Interviewer: The target is a DUF951 domain-containing protein from the Terrabacteria group: MISNDEYQLDSIVEMKKAHPCLSKSKQFKVVRLGADIKIKCLGCGNIIMLERNDFNSKVKKILKK

The starting antibody Fv, numbered sequentially along each chain, is: VH: EVQLVESGPSLVKPSQTLSLTCSVTGDSITRNYWNWIRKFPGNKLEFMGYISYSGRTTYKPSLKSRISITRDTSKNQYFLQLNSVTAEDTATYYCARRHEIDGLILPAIGYWGQGTSVTVSS VL: DIQMTQTTSSLSASLGDGITISCRASQDISNQLNWYQQKPDGTVKLLIYYANRLQSGVPSRFSGSGSGTDYSLTISNLEQEDIATYFCQQTKELPWTFGGGTKLEIK

Structure prediction before any mutation:
């Protein structure tokens, strides 16, 4: 589980599970911070939303801070 | 199939509290995000707020002093309370769930209730 | 707050026509724009999310386009069932806001 200070707006992360799109990308860009976080799939461009604690538990690693 | 049904009084007096219930079938309110949206006379839609799958709430700032969204997970219901209503709160009220693709939750609204009309009048 | 403007409040067209409904944001919303349809019976459904993604079960004659501040919903080959009011919504920043709606009538 990562902490909130390990990433910021525009950070790129690898998620533990791939986005179910044609590219099957695991890479996401952080596009909104807060109690809810938005991340953009770098494969298909879809934006998803989840609680920040949930996001922190689902990140495999930070690719770009 | 996910269904949302609003219930509550159709008439509320000014200064009272408007209380509405959303009854959910076909999904658990401990998953996804559950929203309240209202439509004023003249077709103006307003996002009011939501309760998350963990029970955390987020409100439109202009309503924050008057609004409360709560839930009862044992009944699979969530609620709107709007305090100190005026005629300007007359609207059709909708409960709504976010769109979801393979368990990933999008900001868009995927399911809307049919709406319940509420008039605030003496 | 981000203001959403649908300058056309009502629109009349014939069966088989194509129409375009415009939606403008007061600032860049980076394609975080949804389209909804409200039928005369009051039912609301999602048509388009993220500016141009077609929701499952929505006919392919519906499409979304645009970027930045300017977005459009296009309906081709109009059918009787398309009589509805159409709303855009931004989800870039809270509070999320809707356009004023465009009522479509078939003559």
């Amino acid at each position: 589980m990562i902490s909130n200070d390990e990433y910021q707006l525009d950070s790129i992360v690898e998620m533990k599970k791939a986005h179910p799109c044609l590219s099957k990308s695991k890479q996401f860009k952080v596009v909104r911070l807060g109690a809810d976080i938005k991340i953009k799939c770098l494969g298909c461009g879809n934006i998803i939303m989840l609680e920040r604690n949930d996001f922190n538990s689902k990140v495999k690693k930070i690719l770009k801070k | 199939e996910v269904q949302l049904v609003e219930s509550g009084p159709s008439l509320v007096k000014p200064s009272q509290t408007l209380s509405l219930t959303c009854s959910v079938t076909g999904d658990s309110i401990t998953r996804n995000y559950w929203n309240w949206i209202r439509k004023f006379p003249g077709n103006k839609l307003e996002f009011m707020g939501y309760i998350s799958y963990s029970g955390r709430t987020t409100y439109k700032p202009s309503l924050k002093s008057r609004i409360s969204i709560t839930r009862d997970t044992s009944k699979n219901q969530y609620f709107l309370q709007l305090n100190s209503v005026t005629a300007e709160d007359t609207a059709t009220y909708y409960c709504a769930r976010r769109h979801e693709i393979d368990g990933l939750i999008l900001p868009a609204i995927g399911y809307w209730g049919q709406g319940t009309s509420v008039t605030v009048s003496s | 707050d981000i203001q959403m403007t649908q300058t056309t409040s009502s629109l009349s067209a014939s069966l088989g026509d194509g129409i375009t409904i415009s939606c403008r944001a007061s600032q860049d919303i980076s394609n975080q724009l949804n389209w909804y349809q409200q039928k005369p019976d009051g039912t609301v459904k999602l048509l388009i999310y993220y500016a141009n993604r077609l929701q499952s079960g929505v006919p392919s004659r519906f499409s979304g386009s645009g970027s930045g501040t300017d977005y459009s919903l296009t309906i081709s080959n109009l059918e009787q069932e398309d009589i509805a009011t159409y709303f855009c919504q931004q989800t870039k920043e809270l509070p999320w806001t809707f356009g004023g709606g465009t009522k479509l009538e078939i003559k």

Designer: All structures and binding outcomes here are computed predictions, not measurements.

Interviewer: What does heavy-chain Tyr33Phe do to the strength of the complex?

Designer: It is predicted to weaken it. This CDR-H1 tyrosine hydrogen-bonds to the target's Asp36 and Glu51 backbone. Phenylalanine rests against target Asp36 and Leu50 but lacks the hydroxyl for either bond, which probably explains the loss.

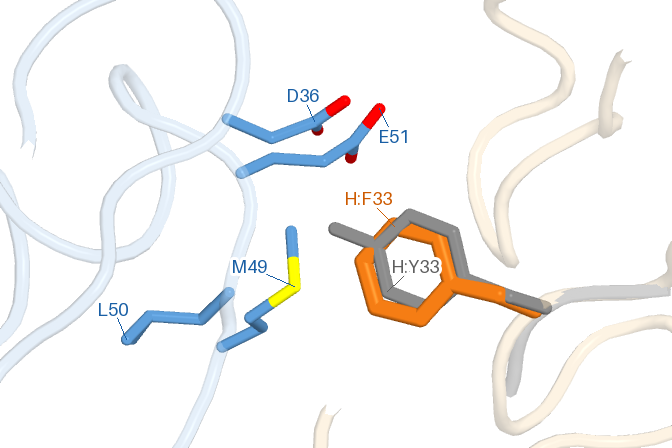
Heavy-chain Tyr33Phe, with the old side chain gray, the new one orange, and target Asp36, Met49, Leu50 and Glu51 blue. In every panel, a dashed line is a polar contact in that particular model; the text counts only contacts that most of the models share.

Interviewer: Would ordering heavy-chain Asp102Gly/Leu106Phe give me a better binder than I have now?

Designer: Yes, a better predicted binder. In CDR-H3, Leu106 only grazes target Ile47 and Ile48, whereas the larger phenylalanine lies against target Asn46 and Ile48. Position 102 hardly reaches target Pro20 either way. The added packing may help, though neither swap can take sole credit. Both carry forward in the best design so far.

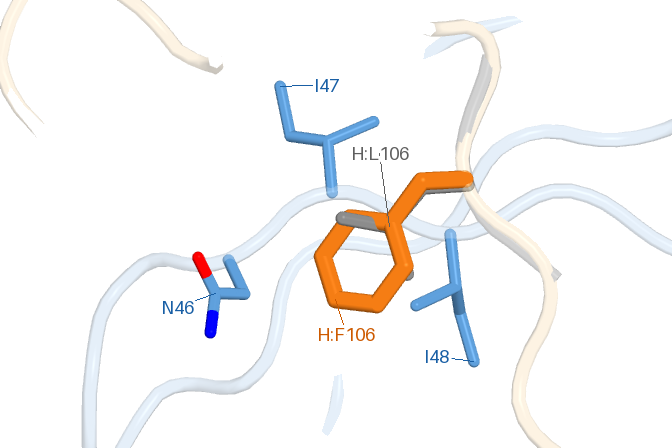
Heavy-chain Leu106Phe beside target Asn46, Ile47 and Ile48.

Interviewer: Does heavy-chain Ser54Pro make this binder stickier?

Designer: No, it is predicted to be far less sticky. This CDR-H2 serine hydrogen-bonds to target Glu51. Proline has no hydroxyl and may distort the loop, but the mutant has no reliable bound structure to confirm that.

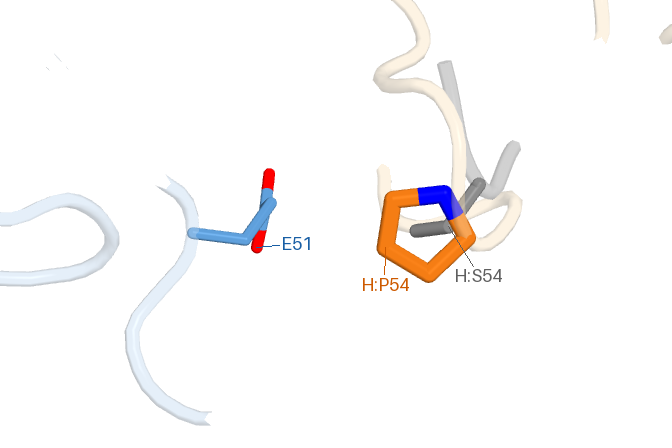
Heavy-chain Ser54Pro beside target Glu51.

Interviewer: Does heavy-chain Tyr50Thr raise, lower or preserve binding?

Designer: It lowers predicted binding. The CDR-H2 tyrosine presses against target Asp36 and hydrogen-bonds to it. Threonine makes no consistent target contact, presumably because its hydroxyl sits on too short a side chain.

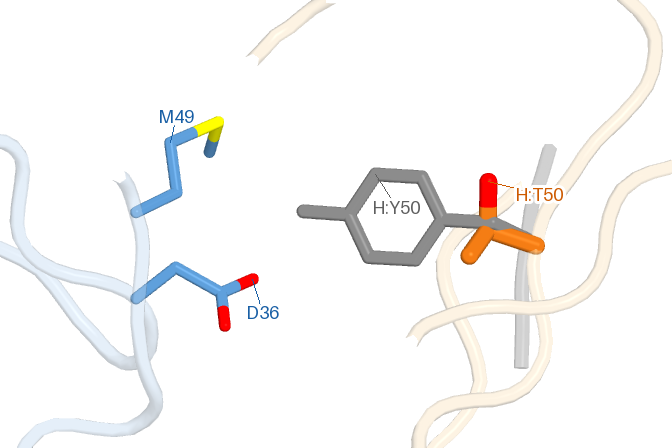
Heavy-chain Tyr50Thr with target Asp36 and Met49.

Interviewer: True or false: heavy-chain Tyr53Arg makes a weaker binder.

Designer: True, it is predicted to be much weaker. This CDR-H2 tyrosine lies against target Glu51 and Asp54, hydrogen-bonding to Asp54 and the Glu51 backbone. The mutant cannot be placed with confidence. Arginine complements the acidic patch in charge, but apparently cannot replace the ring's fit.

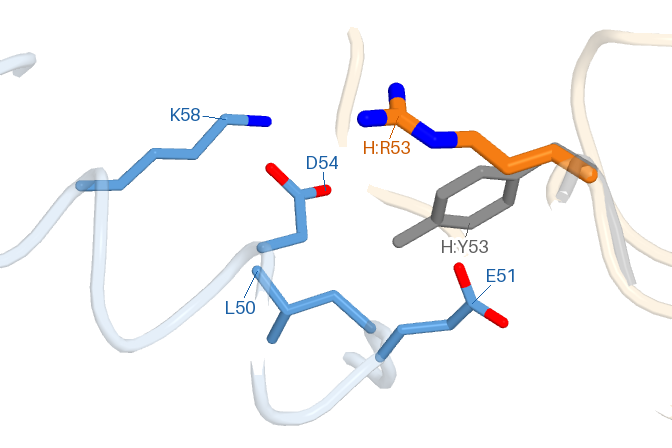
Heavy-chain Tyr53Arg overlaid on the earlier pose, with target Leu50, Glu51, Asp54 and Lys58.

Interviewer: How should heavy-chain Ile105Ser rank against the best design so far?

Designer: Below it in predicted binding. Both residues form the same backbone-to-backbone hydrogen bond from CDR-H3 to target Met49, so that contact does not explain the drop. Heavy-chain Tyr33 shifts its packing from target Met49 to Leu50, suggesting an indirect effect.

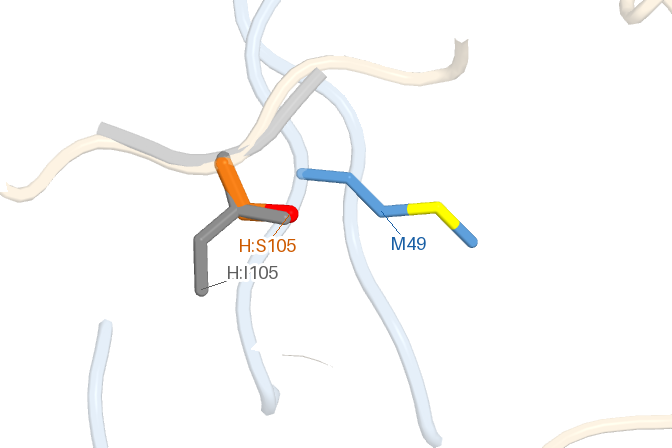
Heavy-chain Ile105Ser beside target Met49.

Interviewer: What does heavy-chain Tyr33Glu do to the strength of the complex?

Designer: It greatly weakens the modelled complex and leaves the binding geometry uncertain. The swap removes a ring that rests on target Asp36 and Met49. It would also put negative charge near target Asp36 and Glu51, where repulsion is likely.

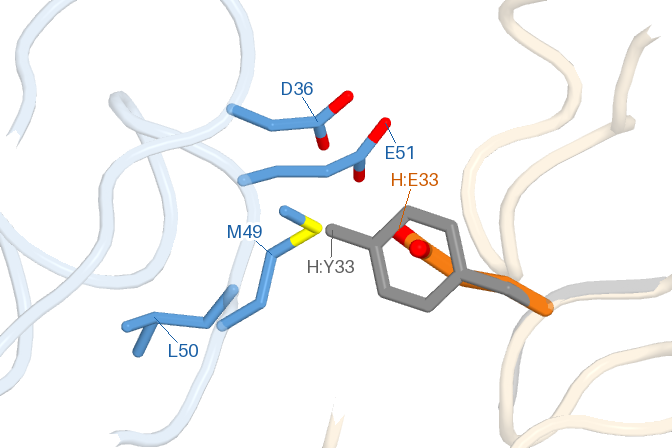
Heavy-chain Tyr33Glu overlaid on the earlier pose, with target Asp36, Met49, Leu50 and Glu51.

Interviewer: Would ordering light-chain Thr91Ser give me a better binder?

Designer: No, the prediction is a worse one. This CDR-L3 position hydrogen-bonds to target Lys38 through its backbone, and serine keeps that bond. Heavy-chain Tyr33 loses its packing against target Met49, so threonine's methyl may support the surrounding structure, but the direct contact offers no explanation.

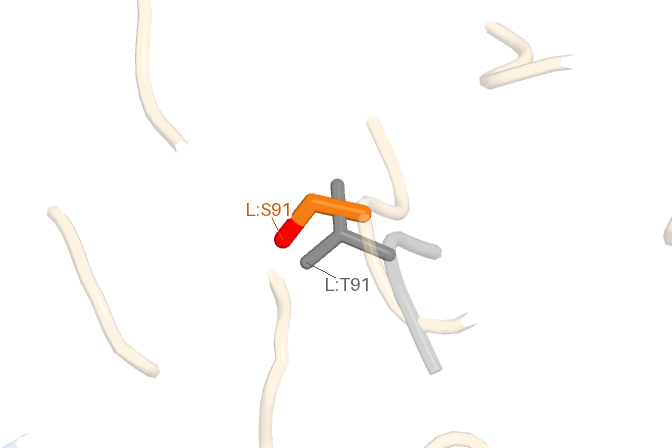
Light-chain Thr91Ser, with no target residue near enough to draw.

Interviewer: Does light-chain Gln32Thr/Arg53Thr make the binder stickier?

Designer: No, it is expected to be less sticky. In CDR-L1, Gln32 hydrogen-bonds to target Lys38 and leans on target Ile47, while threonine only brushes Ile47. In CDR-L2, Thr53 keeps arginine's bond to target Asn46 but loses the one to the target's Cys44 backbone. Shorter reach could matter at either site.

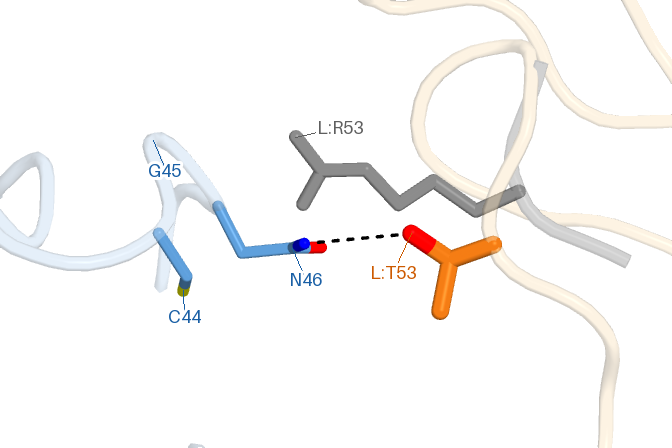
Light-chain Arg53Thr beside target Cys44, Gly45 and Asn46.

Interviewer: Does heavy-chain Gly102Ser/Phe106Ile raise, lower or preserve binding?

Designer: It sharply lowers computed binding. Serine gains packing against target Pro20, but isoleucine only skims target Ile47 and Ile48, giving up phenylalanine's fit against target Asn46 and Ile48. That again suggests the ring is useful, although the two positions again change together.

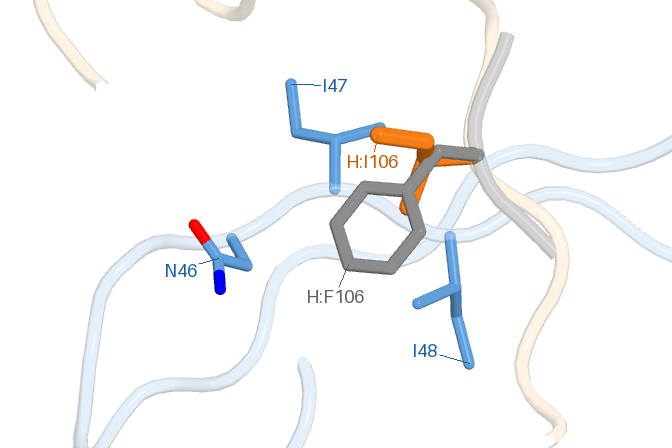
Heavy-chain Phe106Ile beside target Asn46, Ile47 and Ile48.

Interviewer: True or false: heavy-chain Tyr33Met/Arg56Ser makes a weaker binder.

Designer: True, far weaker by prediction, with no dependable bound arrangement. Arg56 in CDR-H2 rests on target Ala35 and forms salt bridges with target Asp36 and Glu51. Serine lacks that charge and methionine lacks tyrosine's hydroxyl, so both acidic residues probably lose partners.

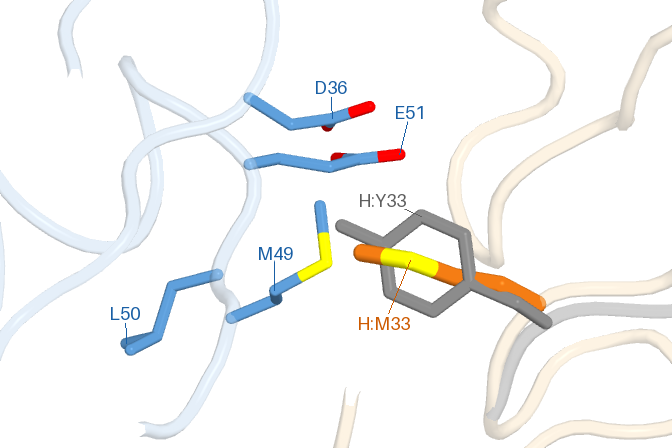
Heavy-chain Tyr33Met with target Asp36, Met49, Leu50 and Glu51.

Interviewer: Where does heavy-chain Ser52Arg/Tyr53Val rank against the best design so far?

Designer: Far below it in the predictions, and its placement is unresolved. Ser52 in CDR-H2 sits against target Glu51 and hydrogen-bonds to it. Arginine may be too bulky there, while valine cannot reproduce tyrosine's reach toward target Asp54. Either swap could be responsible.

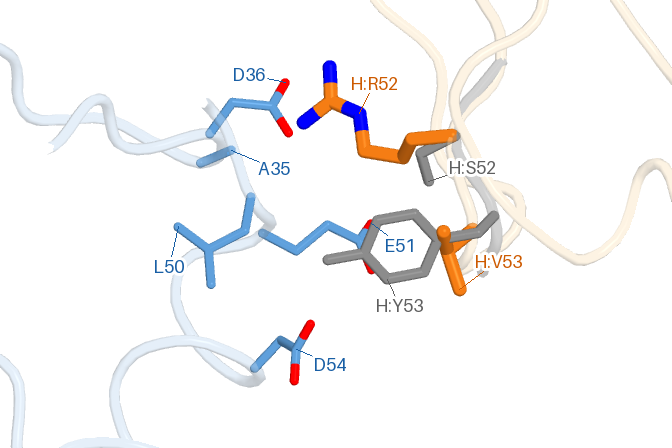
Heavy-chain Ser52Arg/Tyr53Val overlaid on the earlier pose, with target Ala35, Asp36, Leu50, Glu51 and Asp54.

Interviewer: What does heavy-chain Tyr33Arg/Gly102Phe do to the strength of the complex?

Designer: It is predicted to weaken it severely, and no trustworthy interface emerges. Despite its favorable charge, arginine may fail to match tyrosine's bonding and packing around target Asp36, Met49 and Glu51. Phenylalanine might also crowd the loop near target Pro20.

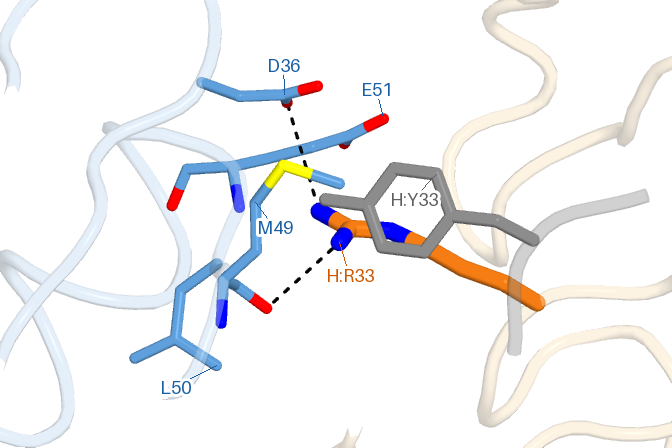
Heavy-chain Tyr33Arg with target Asp36, Met49, Leu50 and Glu51.

Interviewer: Would ordering light-chain Gln32Leu give me a better binder?

Designer: No, a much worse predicted binder, whose contacts cannot be read reliably. Leucine might suit the hydrophobic target Ile47, but it cannot accept glutamine's hydrogen bond from target Lys38. That charged lysine plausibly needs a polar partner.

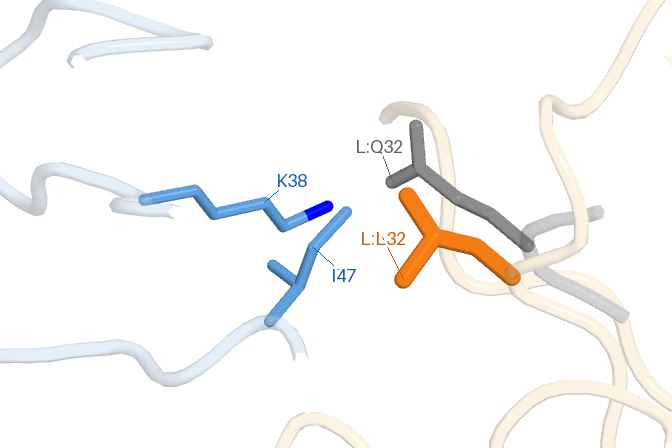
Light-chain Gln32Leu beside target Lys38 and Ile47.

Interviewer: Does heavy-chain Arg56Trp/Leu104Arg make the binder stickier?

Designer: No, far less sticky as modelled, with no convincing docked structure. Tryptophan cannot keep the salt bridges to target Asp36 and Glu51. In CDR-H3, Leu104 nestles against target His19, Pro20 and Ile48, where arginine would bring charge into a largely nonpolar contact. Both changes could be costly.

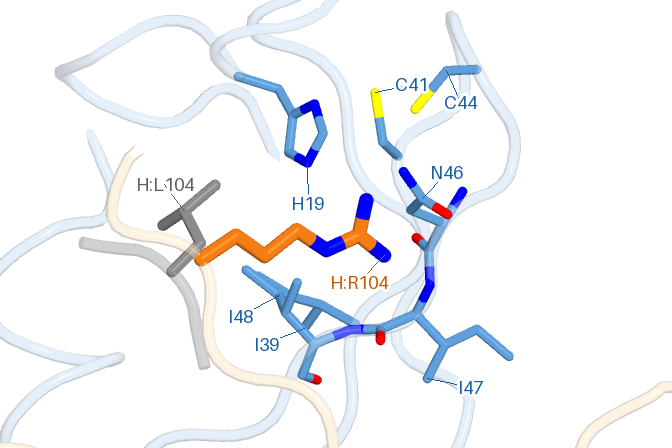
Heavy-chain Leu104Arg overlaid on the earlier pose, with target residues including His19, Asn46, Ile47 and Ile48.

Interviewer: Does heavy-chain Tyr33Gln/Pro107Gly raise, lower or preserve binding?

Designer: It lowers predicted binding greatly and leaves the pose in doubt. Glutamine can hydrogen-bond but has no ring to lay against target Asp36 and Met49. Pro107 only brushes target Lys38 and Ile47, yet glycine could loosen CDR-H3. This mutant does not separate those effects.

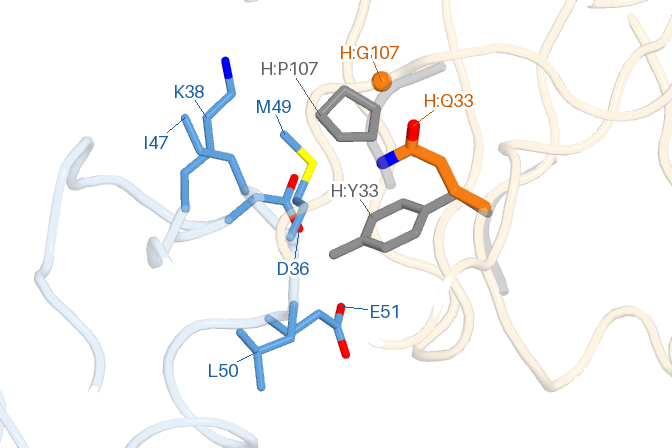
Heavy-chain Tyr33Gln/Pro107Gly overlaid on the earlier pose, with target residues including Asp36, Lys38, Ile47 and Met49.

Interviewer: True or false: heavy-chain Arg98Asn makes a weaker binder.

Designer: False, it is predicted to bind more strongly, and the swap is kept. Both residues at this CDR-H3 position scarcely reach target Met49. The gains appear elsewhere: heavy-chain Tyr50 now meets target Met49, and heavy-chain Pro107 settles against target Lys38 and Ile47. The smaller, neutral side chain may let these residues fit more closely.

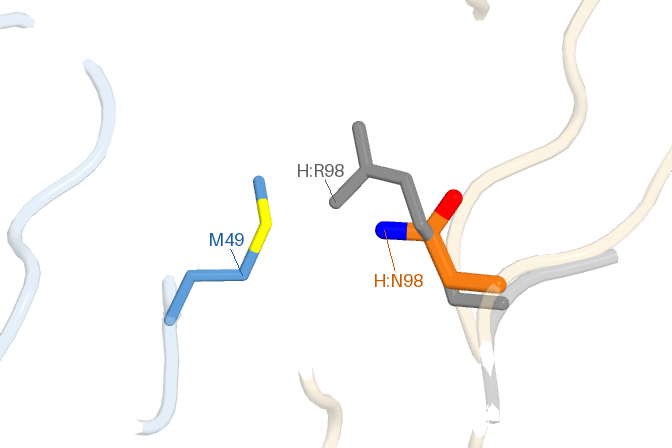
Heavy-chain Arg98Asn near target Met49.

Interviewer: Which design is best overall?

Designer: The one carrying heavy-chain Arg98Asn/Asp102Gly/Leu106Phe. It is predicted to bind far better than the starting design, and its interface is modelled with confidence. Its sequence is: VH: EVQLVESGPSLVKPSQTLSLTCSVTGDSITRNYWNWIRKFPGNKLEFMGYISYSGRTTYKPSLKSRISITRDTSKNQYFLQLNSVTAEDTATYYCARNHEIGGLIFPAIGYWGQGTSVTVSS VL: DIQMTQTTSSLSASLGDGITISCRASQDISNQLNWYQQKPDGTVKLLIYYANRLQSGVPSRFSGSGSGTDYSLTISNLEQEDIATYFCQQTKELPWTFGGGTKLEIK

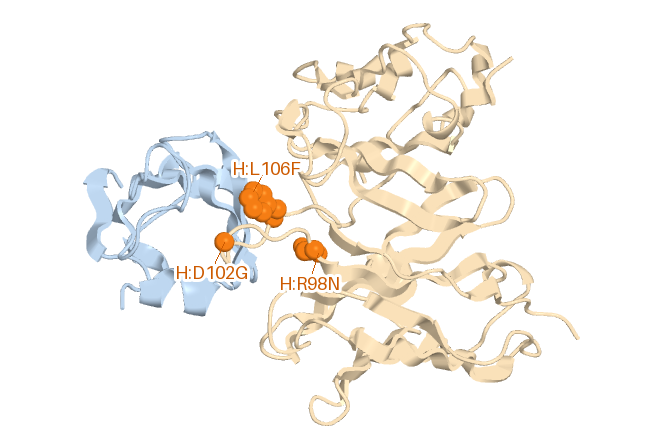
The whole final complex, with the target pale blue, the binder pale orange and the side chains that differ from the start as orange spheres.

Interviewer: What does this target want from a binder?

Designer: Around the target's acidic Asp36, Glu51 and Asp54, the predictions favor well-placed hydrogen-bond donors on the heavy chain: tyrosines at 33, 50 and 53, small serines at 52 and 54, and Arg56 for salt bridges.

Along target Asn46 to Met49, they favor close packing by heavy-chain Leu104, Phe106 and Pro107 and by light-chain Tyr50 and Trp96, with heavy-chain Ile105 supplying a backbone bond. They prefer asparagine to arginine at heavy-chain 98, while heavy-chain Gly102 and Phe106 are supported only as a pair. At target Lys38, they favor the polar amide of light-chain Gln32 and keeping light-chain Thr91.

The predictions argue against replacing those heavy-chain tyrosines, even with a complementary charge, putting proline at heavy-chain 54, or making light-chain 32 nonpolar. They also caution against trimming a side chain just because its residue binds the target through the backbone.